Scientist: The target is a DUF4873 domain-containing protein from Nocardia. Its site is a patch of strands and loops bearing arginines and aromatic side chains.

The target sequence is: MSFGHGHENDHFDGYAGAAELTVGETPLRVEVTMRGFFHPADGRYQWYGRVVSDDLAELVGSRKSQVSIRTEHGSASATVWEPDLWGRYRIRGFGMPPFEISGIADEEN

The starting minibinder, 78 residues long, is: SRILRITFTADDGDKLILDINLDTLIVRARKYDAKTGEIVTRYIDISTPVGLYFLMDEVEEFQSQKKVVNIKVELVNN

Modelled complex:
């Protein structure tokens, strides 16, 4: 039976943990939960998630803002997208995410 | 416009109310706090996969924080 062995969607990736979010010239330590997909119709990898920070609201308010995000796995440019129902900020980007794409790492053996 | 309203009711009386505009695919999401009477309102464009993900993420968060005891689905015409 091949159930559950090597047939998962290898392009399903994500990251949850600490990150540094830079808004303009101001770096913030934040907690993020992100994931991404390759969007076949668009031909680009899209990644998105939420950002938890006590300080982000004062810097961004309700504005859509361009930011830089860095994790232990990489850095990327992104947009923070207005707060959700819990006041956590939405974040999204395109192309190489600030996290590992685990399916590619598994295939390198 | 035709609105699909989905209401999640928690055992403490809190509610998550989603008004999905079936023409525009813009969702008016409201979180009602039964203790205080406060309502938080957000708009989410689910015409894109990313917007749909944010909606689903917020629904999942409500269900993770609350014991949902009722889900009502109704079609509301404007």
């Amino acid at each position: 039976m091949s159930f559950g062995h090597g047939h998962e969607n290898d392009h399903f990736d994500g990251y949850a943990g600490a990150a540094e979010l830079t808004v303009g010239e101001t770096p913030l330590r934040v907690e993020v939960t992100m994931r991404g997909f390759f969007h076949p119709a668009d031909g680009r990898y899209q990644w998105y998630g939420r950002v938890v920070s006590d300080d982000l609201a004062e810097l961004v308010g309700s504005r859509k803002s361009q930011v830089s995000i860095r994790t232990e796995h990489g850095s990327a440019s992104a947009t923070v997208w207005e707060p959700d129902l819990w006041g956590r900020y939405r974040i999204r980007g395109f192309g190489m995410p600030p996290f590992e794409i685990s399916g590619i790492a598994d295939e390198e053996n | 416009s035709r609105i699909l309203r989905i209401t999640f009711t928690a055992d403490d009386g809190d509610k998550l109310i989603l008004d999905i505009n079936l023409d525009t695919l813009i969702v008016r999401a409201r979180k009602y706090d039964a203790k205080t009477g406060e309502i938080v309102t957000r708009y989410i464009d689910i015409s894109t996969p990313v917007g749909l993900y944010f909606l689903m993420d917020e629904v999942e968060e409500f269900q993770s924080q609350k014991k949902v005891v009722n889900i009502k689905v109704e079609l509301v015409n404007n």

Colleague: It meets the target with a helix and neighboring strands. All the complexes here are modeled, so every structure and binding outcome is a prediction, not a measurement.

Scientist: The binder's helix residue E58 pairs with target R90, lies against D84, L85 and W86, and hydrogen-bonds to L85's backbone. Should E58K be considered a predicted gain of binding?

Colleague: No, it is a large predicted loss, and the mutant finds no reliable placement. Lysine probably brings positive charge too close to the target's arginines. The starting design remains the incumbent, our best so far.

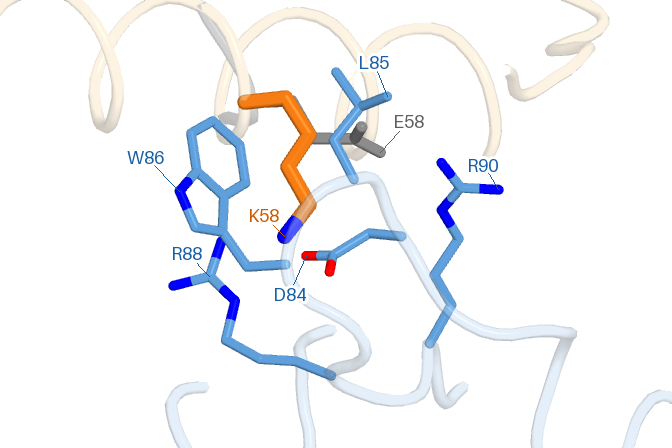
E58K laid onto the earlier pose, with the old side chain gray, the new one orange, and target D84, L85, W86, R88 and R90 blue. Throughout, dashed lines are the polar contacts of just the one model drawn; a bond that most other predictions lack is treated as absent in the text.

Scientist: Tighter or looser after E58D, at that same position, with T48E, at a loop residue lacking steady target contact?

Colleague: Tighter, as modeled, so both mutations carry forward. Binder E48 stays uninvolved, while D58 forms salt bridges with target R50 and R90. The shorter acid may fit these arginines better, though neither mutation is isolated.

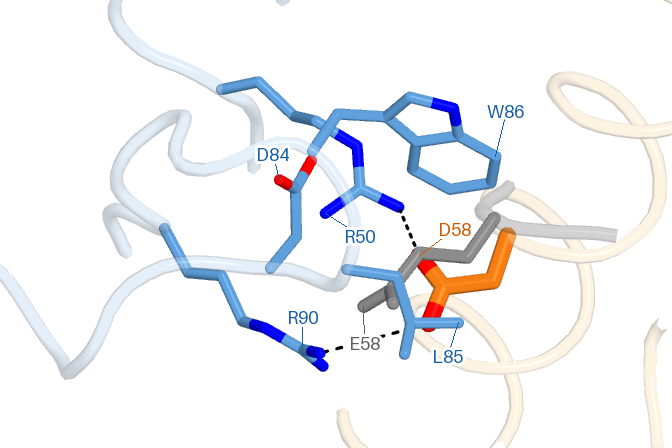
E58D with target R50, D84, L85, W86 and R90.

Scientist: Strand residue L16 only grazes target L85. Does predicted binding survive L16I intact?

Colleague: Yes, intact but no better, so L16 stays. Isoleucine makes the same glancing contact, probably too marginal for shape to matter.

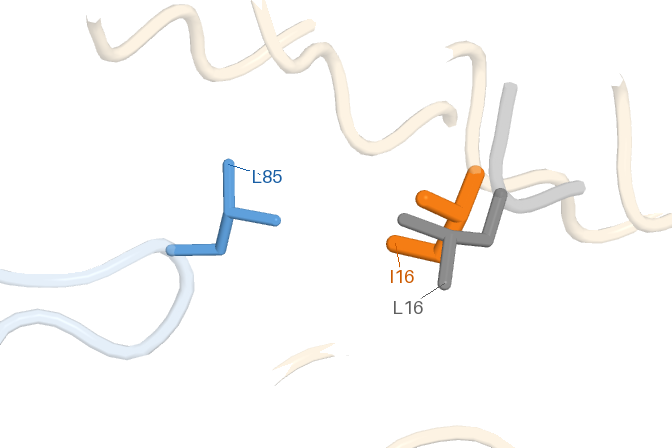
L16I with target L85.

Scientist: Strand residue K31 rests against target L85 and W86. Is K31E expected to gain binding?

Colleague: No, it is expected to lose binding. Glutamate keeps both contacts and adds a hydrogen bond to W86, but binder D58 slips off L85. Another acid may be unwelcome near the binder's acidic helix.

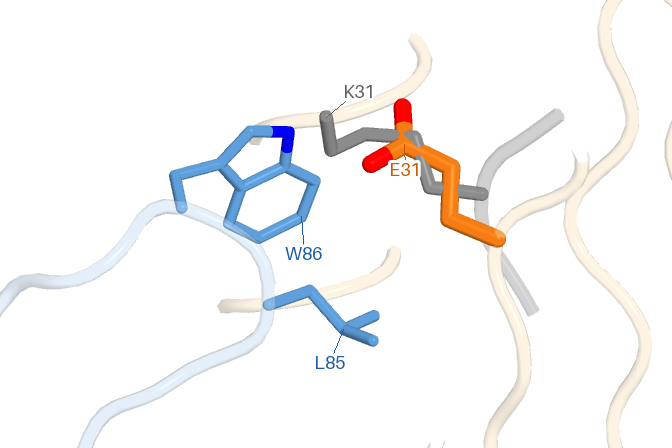
K31E with target L85 and W86.

Scientist: Tighter or looser with K31P in place of that lysine?

Colleague: Far looser by prediction, with no dependable pose. Proline lacks a backbone amide hydrogen and probably disrupts the strand supporting this contact.

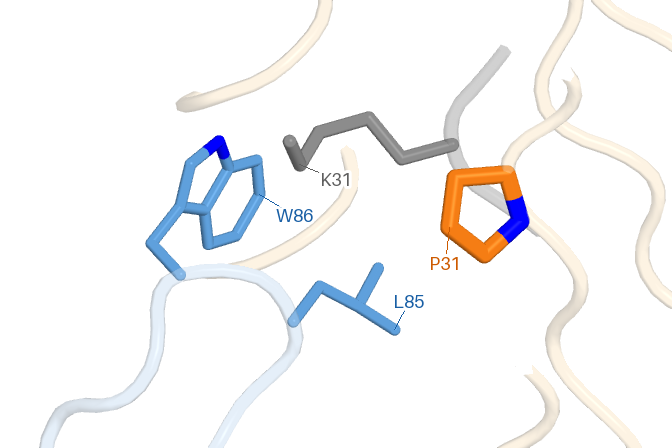
K31P with target L85 and W86.

Scientist: Does modeled binding survive K31R?

Colleague: Yes, about unchanged, so the incumbent keeps lysine. Arginine covers target L85 and W86 and adds a hydrogen bond to L85's backbone. A long, positive side chain seems to suit this position.

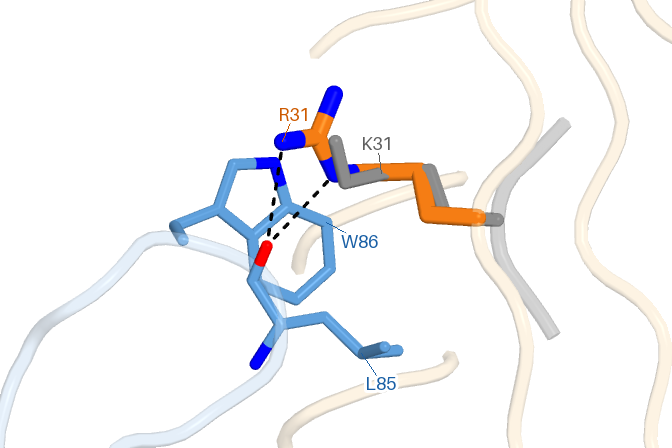
K31R with target L85 and W86.

Scientist: In the helix, Y53 lies against target F37 and Y48, while D58 pairs with R50 and R90. Do Y53L and D58Y together make a gain-of-binding mutant?

Colleague: No, predicted binding falls. Binder L53 keeps its partners, and Y58 touches target D84, L85 and W86 without salt bridges. Losing the acid is a plausible cause, but leucine may contribute.

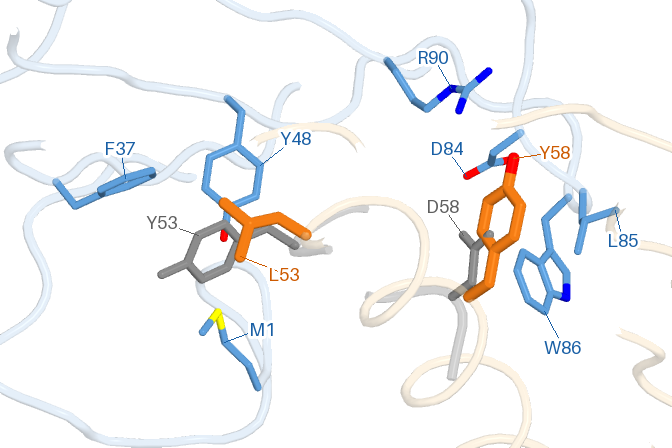
D58Y and Y53L with target F37, Y48, D84, L85, W86 and R90.

Scientist: Helix residue F62 touches target W86, and L16 brushes L85. Tighter or looser after F62W with L16E?

Colleague: Looser, in the model. Both positions keep their contacts, but the binder loses others: P49 with target H39, D58 with L85, and Q65's packing against W86. The larger ring may shift the helix, or the acid may unsettle its strand.

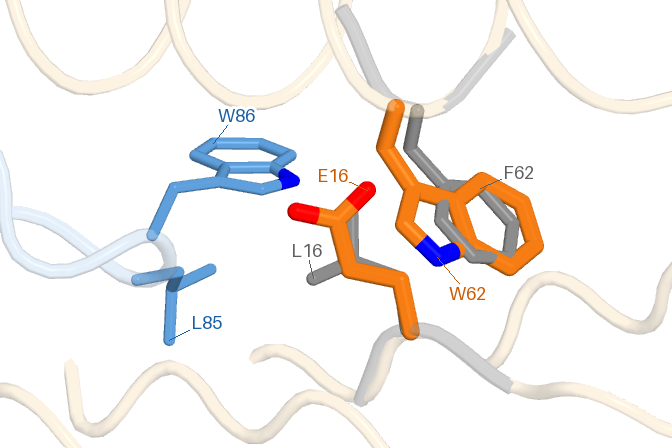
F62W and L16E with target L85 and W86, the old binder laid onto the new pose.

Scientist: Helix residue E61 touches target W86 and forms a salt bridge with R88. Does binding survive E61W?

Colleague: Yes, predicted binding holds level, and the incumbent stands. Tryptophan lies against both residues, although the salt bridge goes and binder Q65 leaves W86. Its broad ring may compensate.

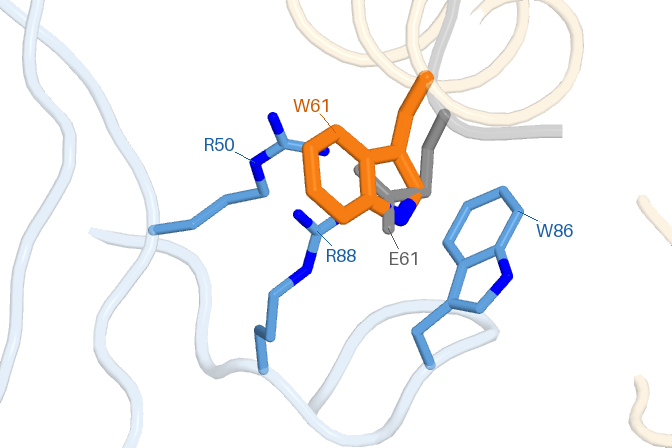
E61W with target R50, W86 and R88.

Scientist: Strand residue R42 touches target D84 and L85 and hydrogen-bonds to the backbone of P83 and D84. Should R42V count as a gain?

Colleague: Yes, it gains predicted binding and becomes the incumbent. Valine keeps the packing without those hydrogen bonds. Binder Y43 gains a backbone hydrogen bond to target R90, and D57 bonds to target Y48, while D58 loses R90. Removing a bulky positive group probably eases the approach to this arginine-rich surface.

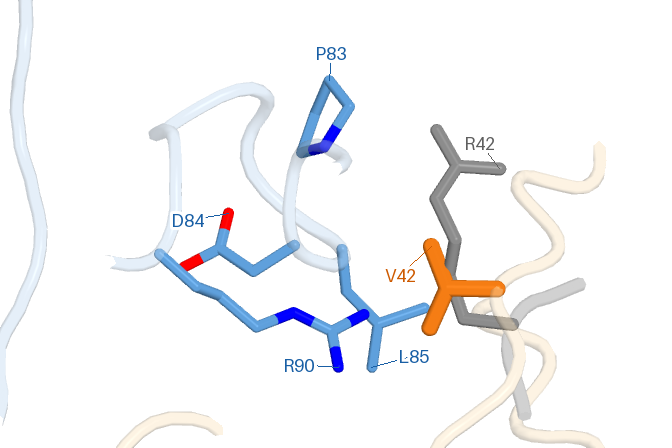
R42V with target P83, D84, L85 and R90.

Scientist: Strand residue I39 has no lasting target contact. Tighter or looser after I39T?

Colleague: Predicted looser. Threonine makes no steady contact either, yet binder F54 loses target G49, and D57 its packing against target Y48. Direct contacts at the mutated position do not explain this.

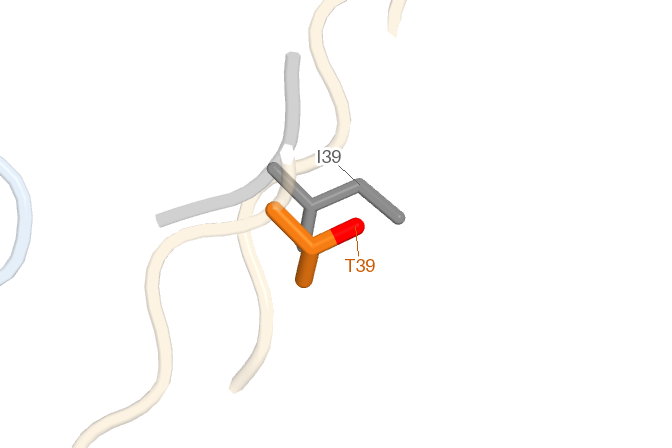
I39T, with no target residue close enough to draw.

Scientist: Binder Y43 has that backbone bond to target R90, and Y53 lies against target F37 and Y48. Does binding survive Y43D with Y53F?

Colleague: No, it weakens in the prediction. Binder F53 keeps both partners, while D43 loses steady contact. Aspartate favors strands poorly and may disturb the backbone, but the missing hydroxyl at 53 could also matter.

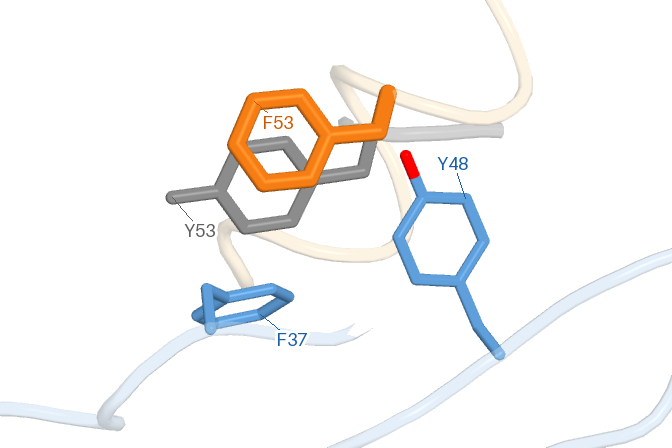
Y53F with target F37 and Y48.

Scientist: Strand residue V40 sits against target L85. Is V40T a gain-of-binding mutation?

Colleague: No, a computed loss. Threonine still touches L85, but its hydroxyl probably suits leucine less than a methyl does. The binder's Y43 and D57 hydrogen bonds disappear, although I44 and D58 regain target R90.

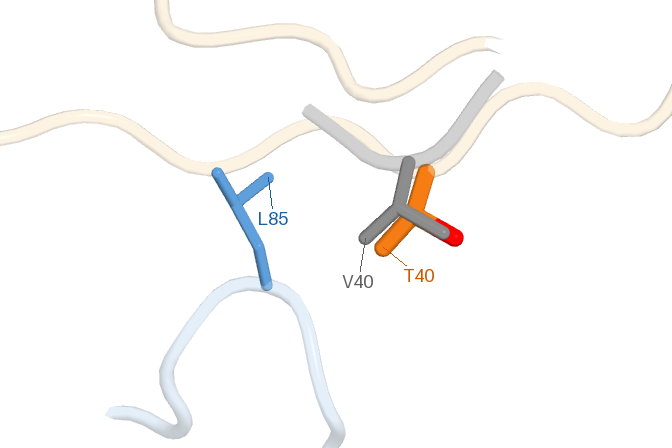
V40T with target L85.

Scientist: Binder K31 covers target L85 and W86, while E61 touches W86 and pairs with R88. Tighter or looser after K31I with E61V?

Colleague: Much looser, as predicted. Isoleucine reaches only L85, and valine keeps W86 but loses R88. Since tryptophan at 61 manages without the salt bridge, shorter reach on both sides of W86 may be the problem. Neither mutation can be blamed alone.

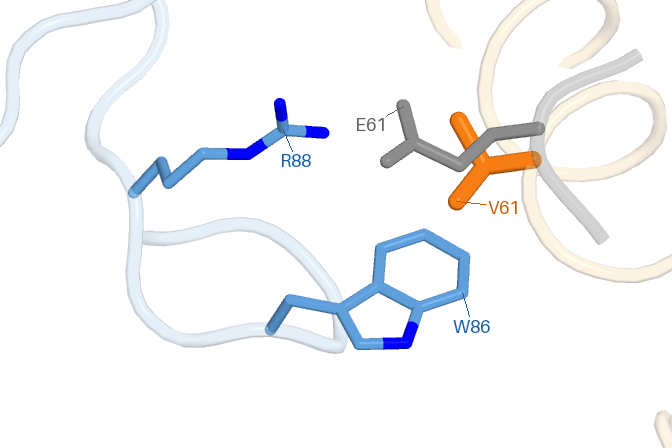
E61V with target W86 and R88.

Scientist: Binder V42 contacts target D84 and L85. Does binding survive V42A?

Colleague: Yes, it is expected to stay about the same, so valine remains. Alanine keeps both contacts, though binder Y43's bond to target R90 disappears. That suggests a small, uncharged side chain matters more than this bond.

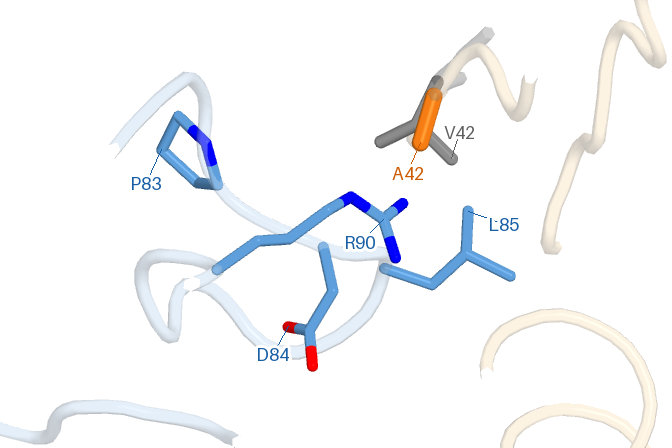
V42A with target P83, D84, L85 and R90.

Scientist: Helix residue F54 nestles against target Y48, G49, R50, W81 and R90. Should F54E be considered a gain?

Colleague: Yes, a predicted gain, and the new incumbent. Glutamate keeps Y48, bonds to R50 through backbone, and forms salt bridges with R90 and R92. Binder P49 and V50 also reach target F37. Matching the arginines' charge apparently outweighs the lost ring packing.

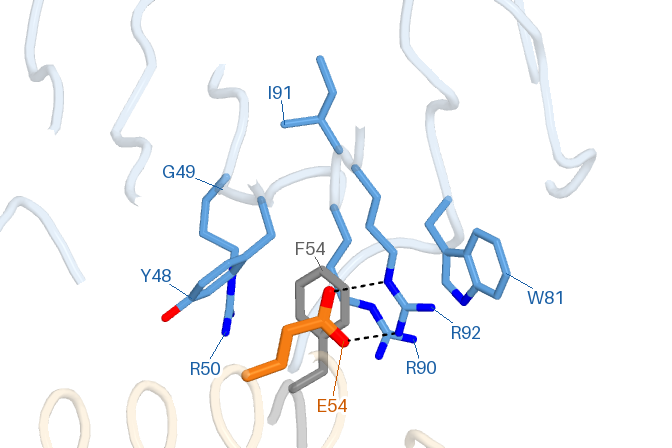
F54E with target Y48, G49, R50, W81, R90 and R92.

Scientist: Tighter or looser when E54Y replaces that arginine-paired glutamate?

Colleague: Looser, by prediction. Tyrosine restores the ring packing and hydrogen-bonds to the backbone of target G49 and I91, but the salt bridges go, and binder V50 leaves target F37 and Q46. Again, charge seems worth more here than a ring.

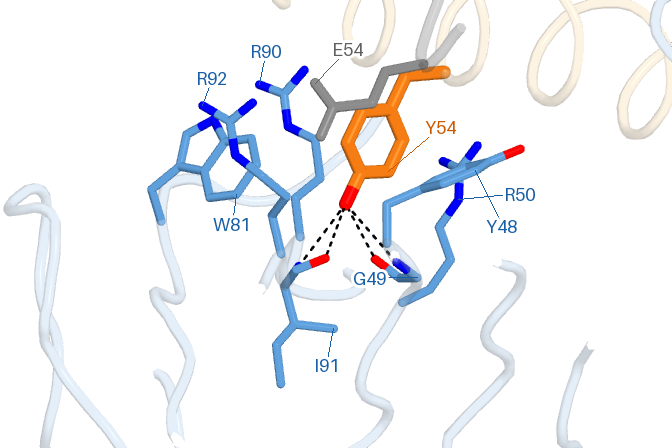
E54Y with target Y48, G49, R50, W81, R90, I91 and R92.

Scientist: Helix residue E60 touches and hydrogen-bonds to target H5. Does binding survive E60L?

Colleague: Yes, modeled binding is intact, without improving. Leucine makes no steady contact, so this link to a loop near the target's N-terminus probably contributes little.

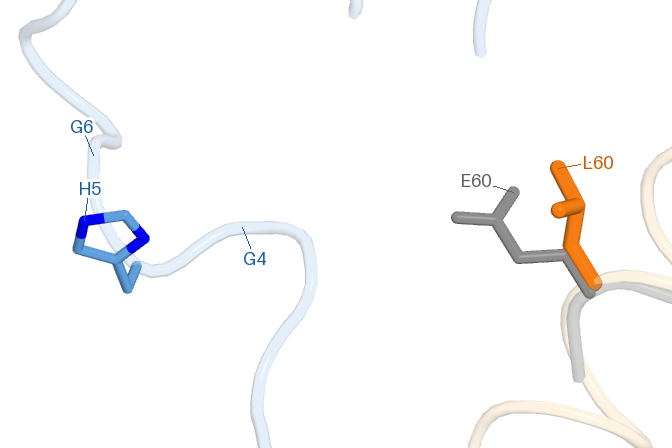
E60L with target G4, H5 and G6.

Scientist: Is E60N, replacing the same partner of target H5, a gain?

Colleague: No, predicted binding is neutral, and E60 stays. Asparagine also loses H5, again suggesting that contact is dispensable.

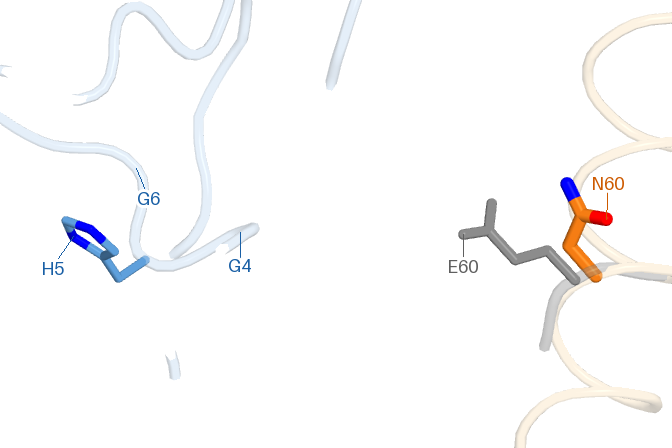
E60N with target G4, H5 and G6.

Scientist: Which design comes out best overall?

Colleague: The one carrying R42V, T48E, F54E and E58D. It is predicted to bind far better than the start, with a confidently modeled interface.

Its sequence is: SRILRITFTADDGDKLILDINLDTLIVRARKYDAKTGEIVTVYIDISEPVGLYELMDDVEEFQSQKKVVNIKVELVNN

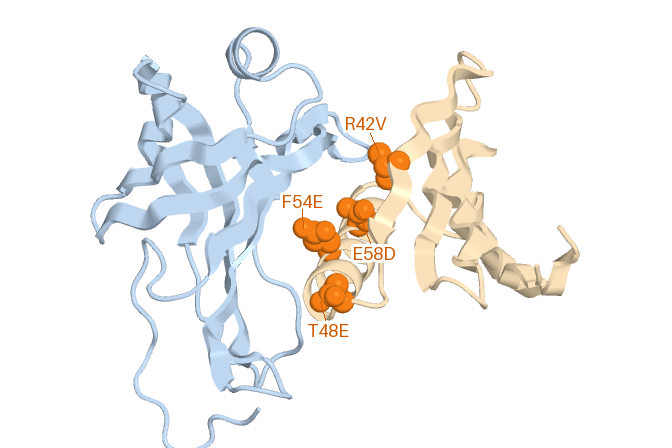
The final complex, with the target pale blue, the binder pale orange, and side chains that differ from the start as orange spheres.

Scientist: So what does this target want from a binder?

Colleague: The predictions favor an acidic helix face against its arginines: binder E54 with target R90 and R92, D58 with R50, D57 with R35, and E61 with R88, though tryptophan also serves at 61. Binder P49, V50 and Y53 cover the target's F37 and Y48 patch, with Y53 changed only in paired mutants.

Around target L85 and W86, they favor a long, positive side chain at binder 31, nonpolar valine at 40 and a small, uncharged residue at 42, with F62 and Q65 retained against W86. Binder position 60 is permissive, while I39 is worth keeping despite making no steady contact. They disfavor lysine at 58, aromatic rings at 54, arginine at 42, threonine at 39 or 40, glutamate or proline at 31, and shortening 31 and 61 together.